Side-chain changes in a minibinder against a Bacillaceae thioredoxin family protein

The starting design was a helical minibinder of 74 residues, set against a thioredoxin family protein from Bacillaceae. All structures and binding outcomes described here were computed, not measured.

Target sequence: MEPLLVHSLDELETFLASHETKAIYISQENCSVCHALWPQVHPLFEQASIPLAKVDATQVKEIAGKFLVFTVPTIIVLKGDREEIRESRFIQVAKLAEDLRRLSK

Starting design: QSKREVYEIIMELFRRGKEEEDDEYFRAIKKLIREAIKESGKEKEFEESFAEAFPDNGMIDEEEFEKLLKKFLQ

The binder enclosed a largely hydrophobic loop of the target. Binder F14, F26, I29, F50, F54, I60 and F65 surrounded target F70, while binder K30, I33, F46 and F50 lay against target L68. Binder G58 and I60 formed backbone-to-backbone hydrogen bonds with target V72 and F70, respectively. At one edge, binder D23 met the target strand carrying E87 and S88. Each step was compared with the incumbent, the best design up to that point, and all changed positions are the binder's.

Step 1. The variant with E to Q at position 47 and G to I at position 58 showed a loss in predicted affinity. Q47, in the third helix, still rested against target G65. In the loop, I58 added contact with target V72 but gave up the backbone hydrogen bond to target Q28, which binder N57 now engaged. A branched side chain may strain a loop built around glycine, although this change was not tested alone.

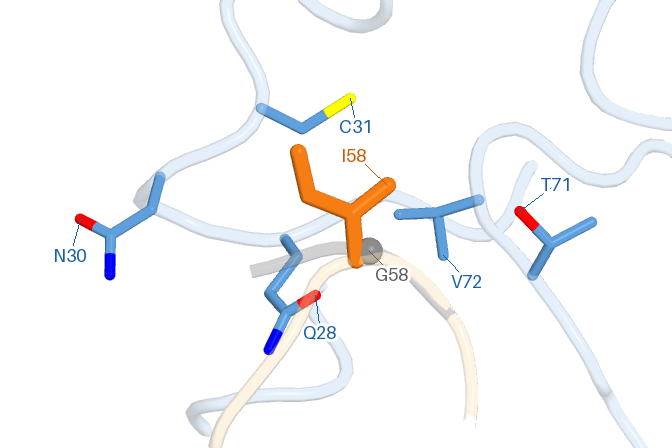
G to I at position 58 near target Q28, T71 and V72, with the old side chain gray, the new one orange and target residues blue. In every panel, a dashed line is a polar contact in that particular model; the text goes by what most predictions agree on, which may be fewer bonds.

Step 2. Upon changing D to Q at position 23 and E to S at position 47, the complex was predicted to form less readily. Q23, in the second helix, removed a negative charge near target E87, but bonded to target S88 without retaining the hydrogen bond to its backbone. S47 gained a hydrogen bond to the backbone of target G65, while binder F50 lost contact with that residue. Either loss may have contributed.

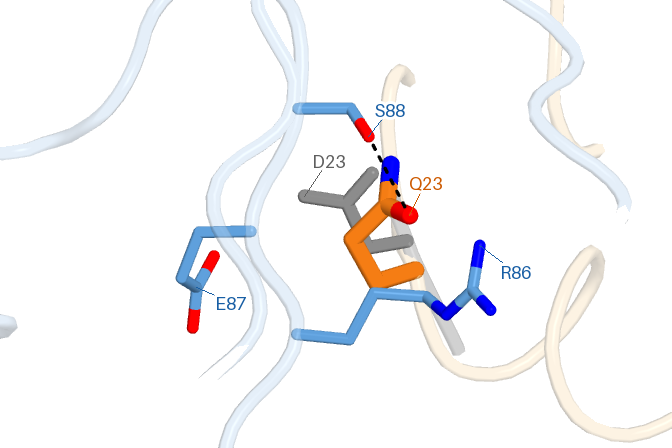
D to Q at position 23, beside target R86, E87 and S88.

Step 3. Swapped into the incumbent, I to L at position 33 and E to H at position 47 severely impaired predicted binding. The original residues had touched target L68 and G65, respectively. The variant could not be placed reliably on the target, so no new contacts were available to explain the result.

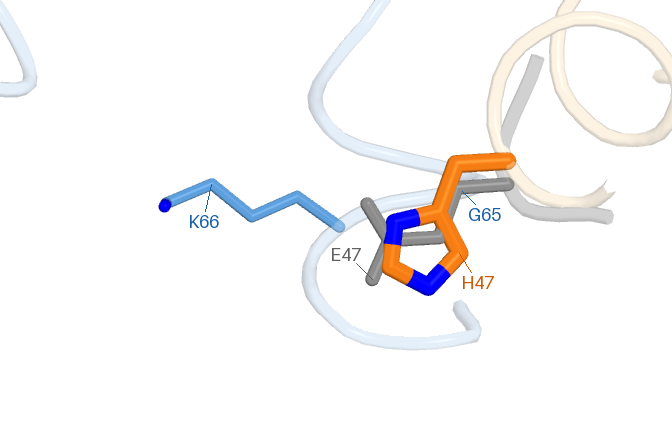
E to H at position 47, beside target G65 and K66.

Step 4. Introduced together, F to Y at position 50 and A to L at position 51 produced a loss in predicted binding. In the third helix, F50 had covered target A64, G65 and L68 through F70, and A51 had only grazed the target helix. The modelled placement was uncertain, but a buried hydroxyl or a bulkier neighbor could plausibly disturb this close fit.

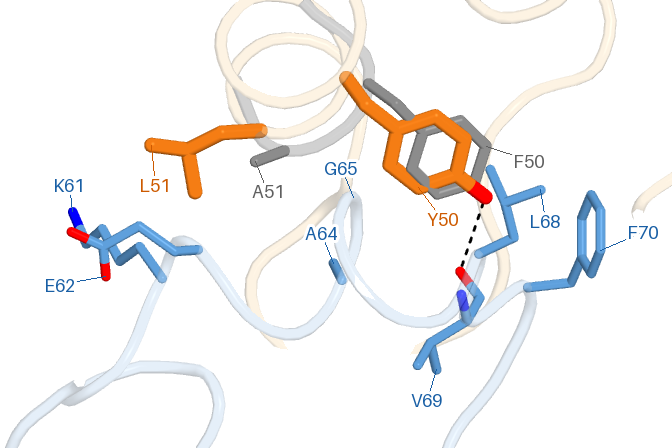
F to Y at position 50 and A to L at position 51, with target K61, A64, G65, L68 and F70.

Step 5. The variant with R to W at position 34 and N to H at position 57 matched the incumbent in predicted affinity and was not retained. Both positions had made little contact. W34, in the second helix, now reached target L68, and H57 touched target N30 and hydrogen-bonded through its backbone to target Q28. Losing the backbone pairing of binder G58 with target V72 may have offset these additions.

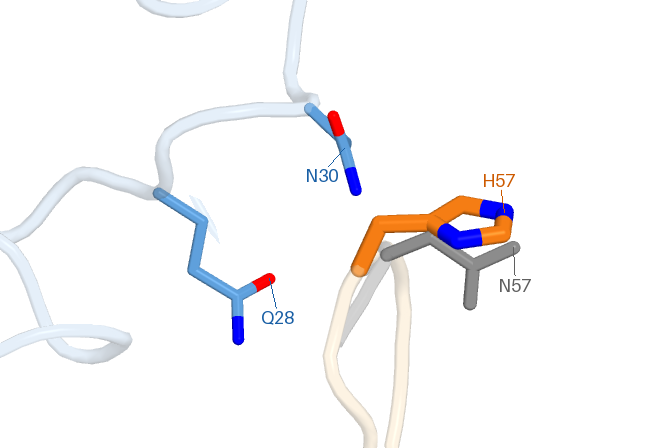
N to H at position 57, beside target Q28 and N30.

Step 6. Upon changing M to T at position 59, the complex was predicted to form about as readily, and the incumbent stood. The threonine kept this loop position's contact with target T71 and added a hydrogen bond to it. Such a bond may bring little when it merely replaces one to water.

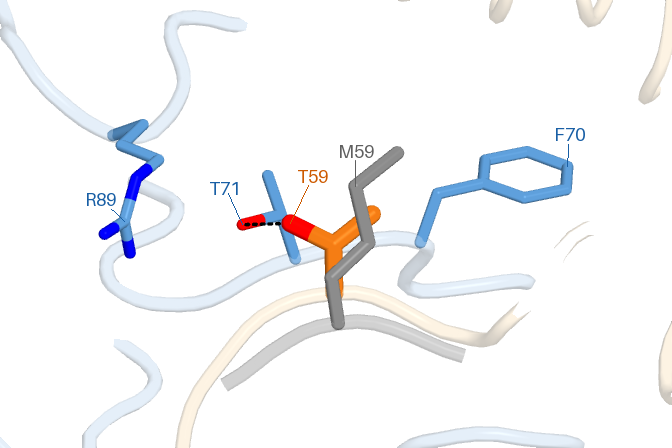
M to T at position 59, with target F70, T71 and R89.

Step 7. Placed in the incumbent, F to Y at position 54 and G to L at position 58 weakened predicted binding. F54 had spanned target A64 and V69 through V72, and G58 had supplied backbone hydrogen bonds. No dependable arrangement of the complex emerged, leaving open whether the added hydroxyl or the loss of glycine was responsible.

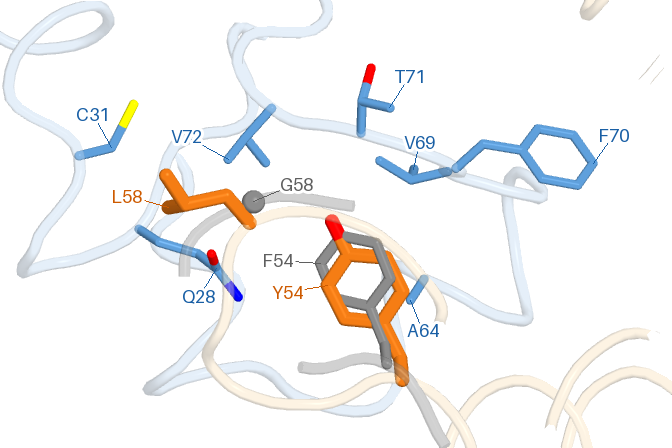
F to Y at position 54 and G to L at position 58, with target Q28, A64 and V69 through V72.

Step 8. Introduced into the incumbent, F to W at position 26 and D to S at position 61 produced a gain in predicted binding, and both were carried forward. W26, in the second helix, lay against target F70 as the phenylalanine had, and loop position 61 made no consistent contact in either form. The larger ring may have covered target F70 better, but the contacts did not explain the gain or assign it to either change.

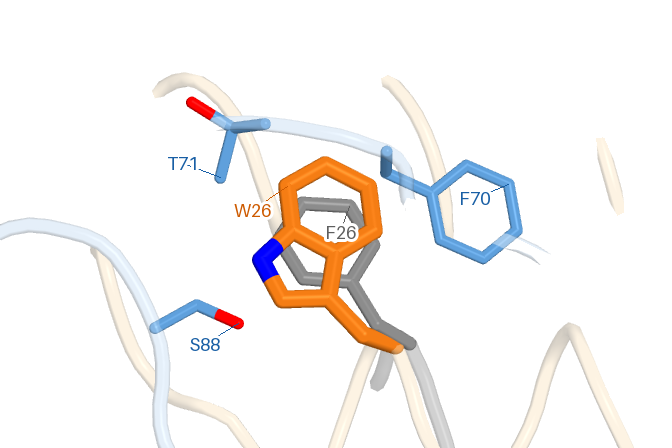
F to W at position 26, with target F70, T71 and S88.

Step 9. The variant with P to W at position 55 and M to W at position 59 had lower predicted affinity. W55 traded a backbone hydrogen bond to target Q28 for broad contact that included target A64 and V69, and W59 extended from target T71 to R89. Binder F54 lost its hold on target A64 and V69, suggesting that the new ring displaced an existing one. Binder D23 also lost a hydrogen bond to target S88.

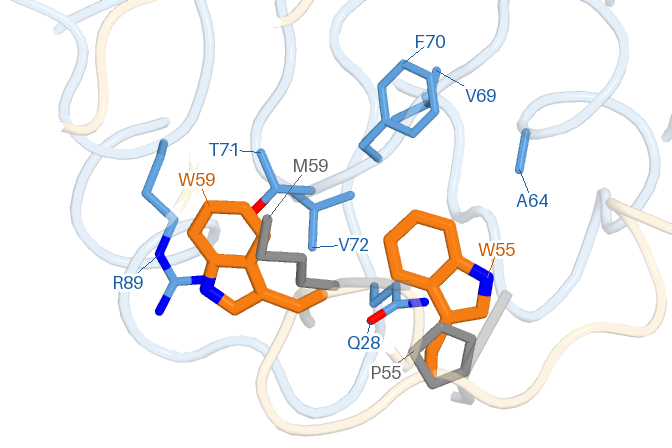
P to W at position 55 and M to W at position 59, with target Q28, A64, V69, T71 and R89.

Step 10. Upon changing E to D at position 47, the complex was expected to form about as readily, and the change was not kept. The shorter acid still touched target G65, and binder R27 gained contact with target R86. The extra length of glutamate appeared to matter little here.

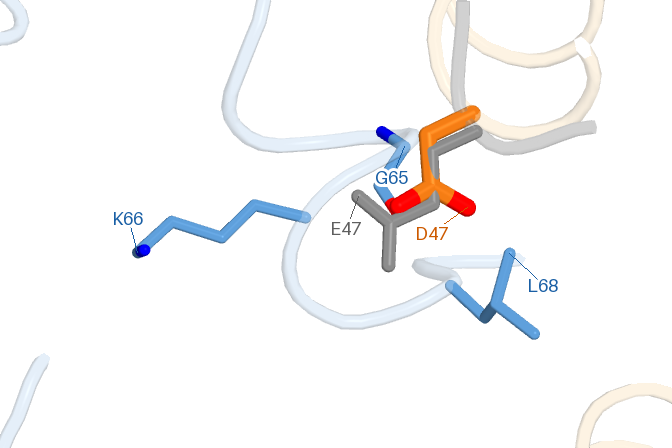
E to D at position 47, with target G65, K66 and L68.

Step 11. Swapped into the incumbent, D to N at position 23 and F to Y at position 54 impaired predicted binding. N23 replaced the charge repulsion with a hydrogen bond to target E87, but held target S88 only through that residue's backbone. Y54 kept target A64, V69 and F70 while losing T71 and V72. A hydroxyl may fit this mostly nonpolar site poorly, though the two effects could not be separated.

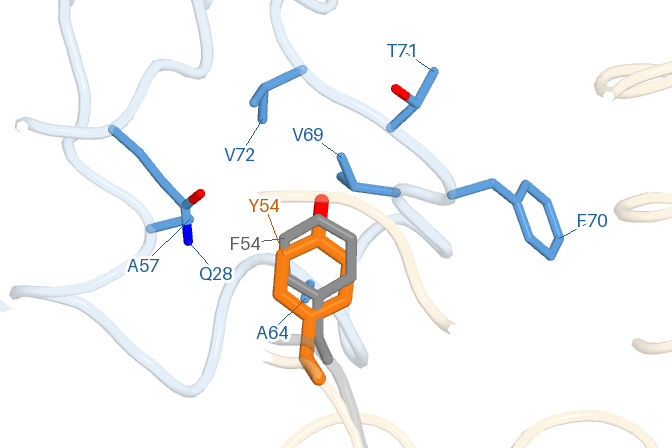
F to Y at position 54, with target Q28, A64 and V69 through V72.

Step 12. Together, F to T at position 54 and D to R at position 56 produced a loss in predicted binding. T54 reached only target A64, and R56, like the aspartate, merely brushed target Q28 and T58. Backbone hydrogen bonds from binder P55 to target Q28 and binder G58 to target V72 disappeared. Removing the ring probably left the loop less well supported.

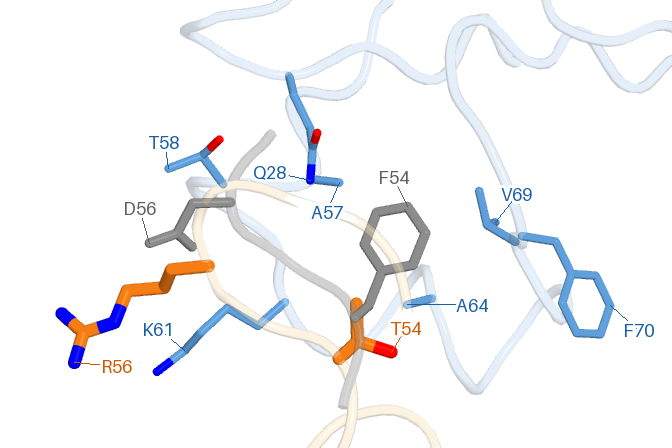
F to T at position 54 and D to R at position 56, with target Q28, T58, A64, V69 and F70.

Step 13. The variant with I to A at position 29 and K to R at position 30 showed a large gain in predicted affinity and became the incumbent. In the second helix, A29 still touched target F70. R30 gave up the lysine's salt bridge to target E83 but spread from target L68 onto F70 and R86, despite sharing the latter's positive charge. Binder W26 also reached target T71. The smaller alanine may have let the helix settle closer while arginine supplied a broader surface, but neither change was isolated.

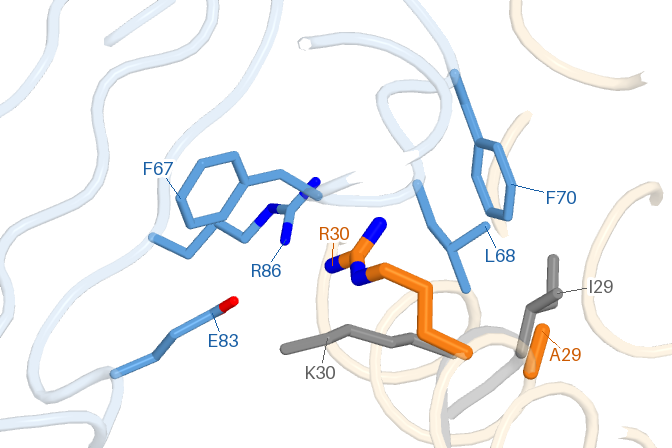
I to A at position 29 and K to R at position 30, with target L68, F70, E83 and R86.

Step 14. Upon changing E to M at position 47 and D to S at position 56, the complex was predicted to form less readily. M47 found no partner beyond target G65. In the incumbent, the backbone of D56 had hydrogen-bonded to target Q28; S56 did not, and binder N57 lost its bond to target Q28 and its packing against target N30. This pattern suggested a loosened loop.

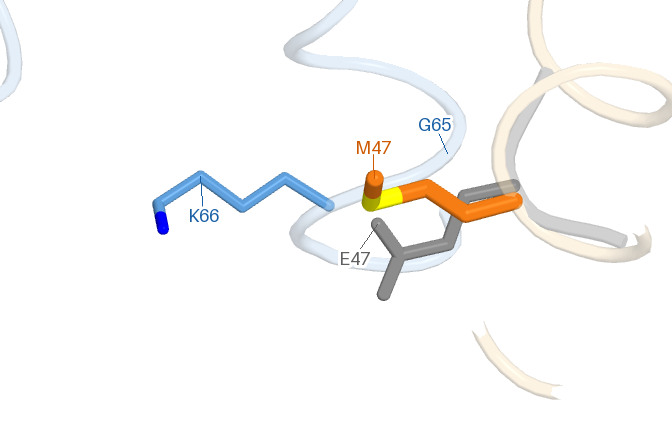
E to M at position 47, beside target G65 and K66.

Step 15. Placed in the incumbent, D to G at position 56 and G to E at position 58 reduced predicted binding. E58 kept the glycine's backbone hydrogen bonds, touched target C31 and V72, and formed a salt bridge with target R89. However, G56 lost the bond to target Q28, and binder N57 no longer lay against target N30. Altered loop flexibility may have outweighed the new charge pair.

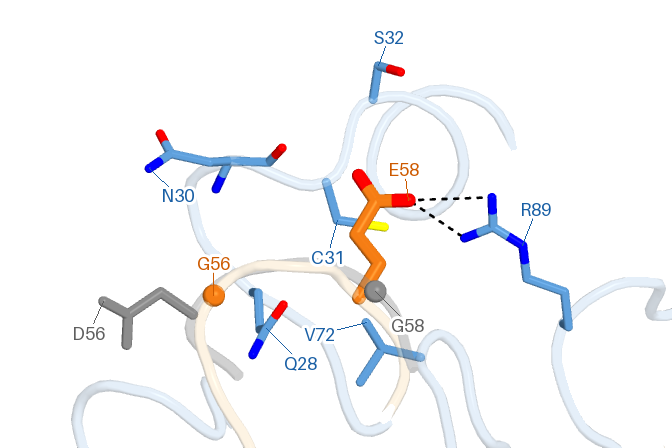
D to G at position 56 and G to E at position 58, with target Q28, N30, C31, V72 and R89.

Step 16. Introduced alone, D to E at position 23 produced a gain in predicted binding and was carried forward. In this incumbent, D23 had only skimmed target R86 and S88. E23 lay against target R86 and hydrogen-bonded to target S88, including its backbone, so the extra methylene apparently restored the acid's reach. Binder R30 also gained a hydrogen bond to the backbone of target L68, while binder G58 lost its bond to target Q28.

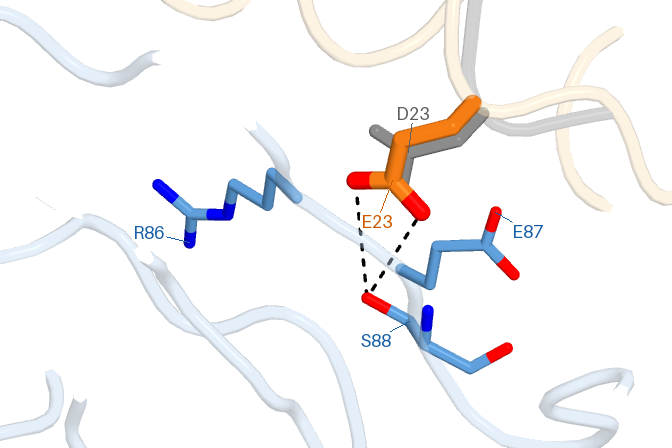
D to E at position 23, beside target R86, E87 and S88.

Step 17. The variant with M to Q at position 59 showed about the same predicted affinity and was not adopted. Q59 kept contact with target T71 but not R89. Binder G58 regained its bond to target Q28, while binder N57 lost hydrogen bonds to target Q28 and N30, and binder E23 lost the one to the backbone of target S88. These shifts had little apparent net effect.

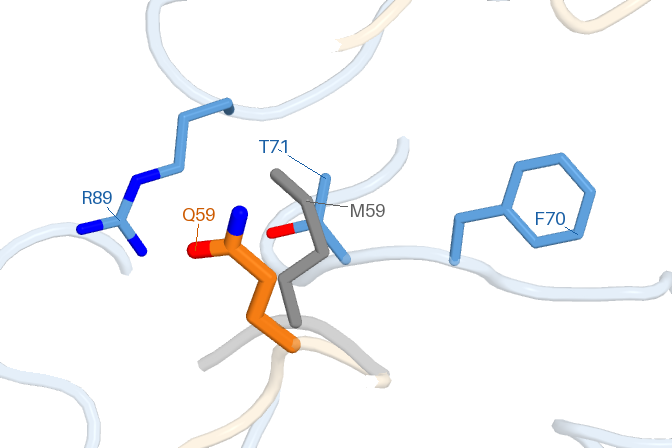
M to Q at position 59, with target F70, T71 and R89.

The best design was that of step 16, carrying E23, W26, A29, R30 and S61. It was predicted to bind far better than the starting design, and its interface was modelled with confidence.

Final design: QSKREVYEIIMELFRRGKEEEDEEYWRAARKLIREAIKESGKEKEFEESFAEAFPDNGMISEEEFEKLLKKFLQ

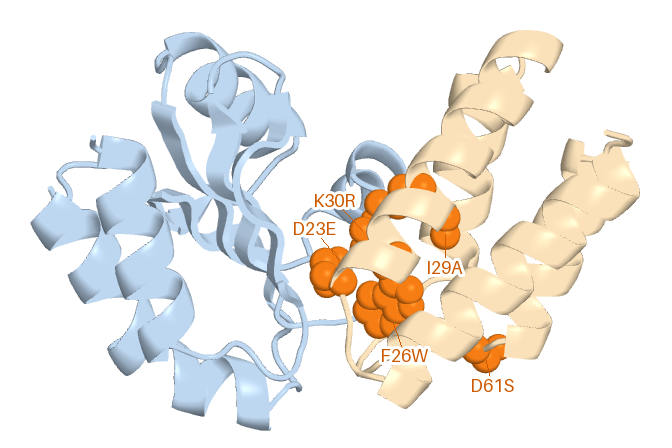
The final complex, with the target pale blue, the binder pale orange and side chains differing from the start as orange spheres.

The predictions favored a close hydrophobic enclosure of target L68 and F70. Binder F14, W26, F50, F54, I60 and F65 surrounded target F70, with small A29 and long R30 alongside, and binder I33 and F46 helped cover target L68. Position 23 favored an acid long enough to reach target S88. The binder loop from P55 to I60 contributed mainly backbone hydrogen bonds, to target Q28, F70, T71 and V72, and fared best with D56 and G58 retained. Position 59 tolerated threonine or glutamine, and position 47 either acid.

The predictions disfavored variants with tyrosine at position 50 or 54, threonine at 54, tryptophans at 55 and 59, an amide at 23, leucine at 33, an uncharged residue at 47, or a replacement for G58. Each of these came with a second change, so the individual cautions remain tentative. Added hydrogen bonds or salt bridges brought no predicted benefit in several variants that also disturbed the existing ring packing or loop contacts.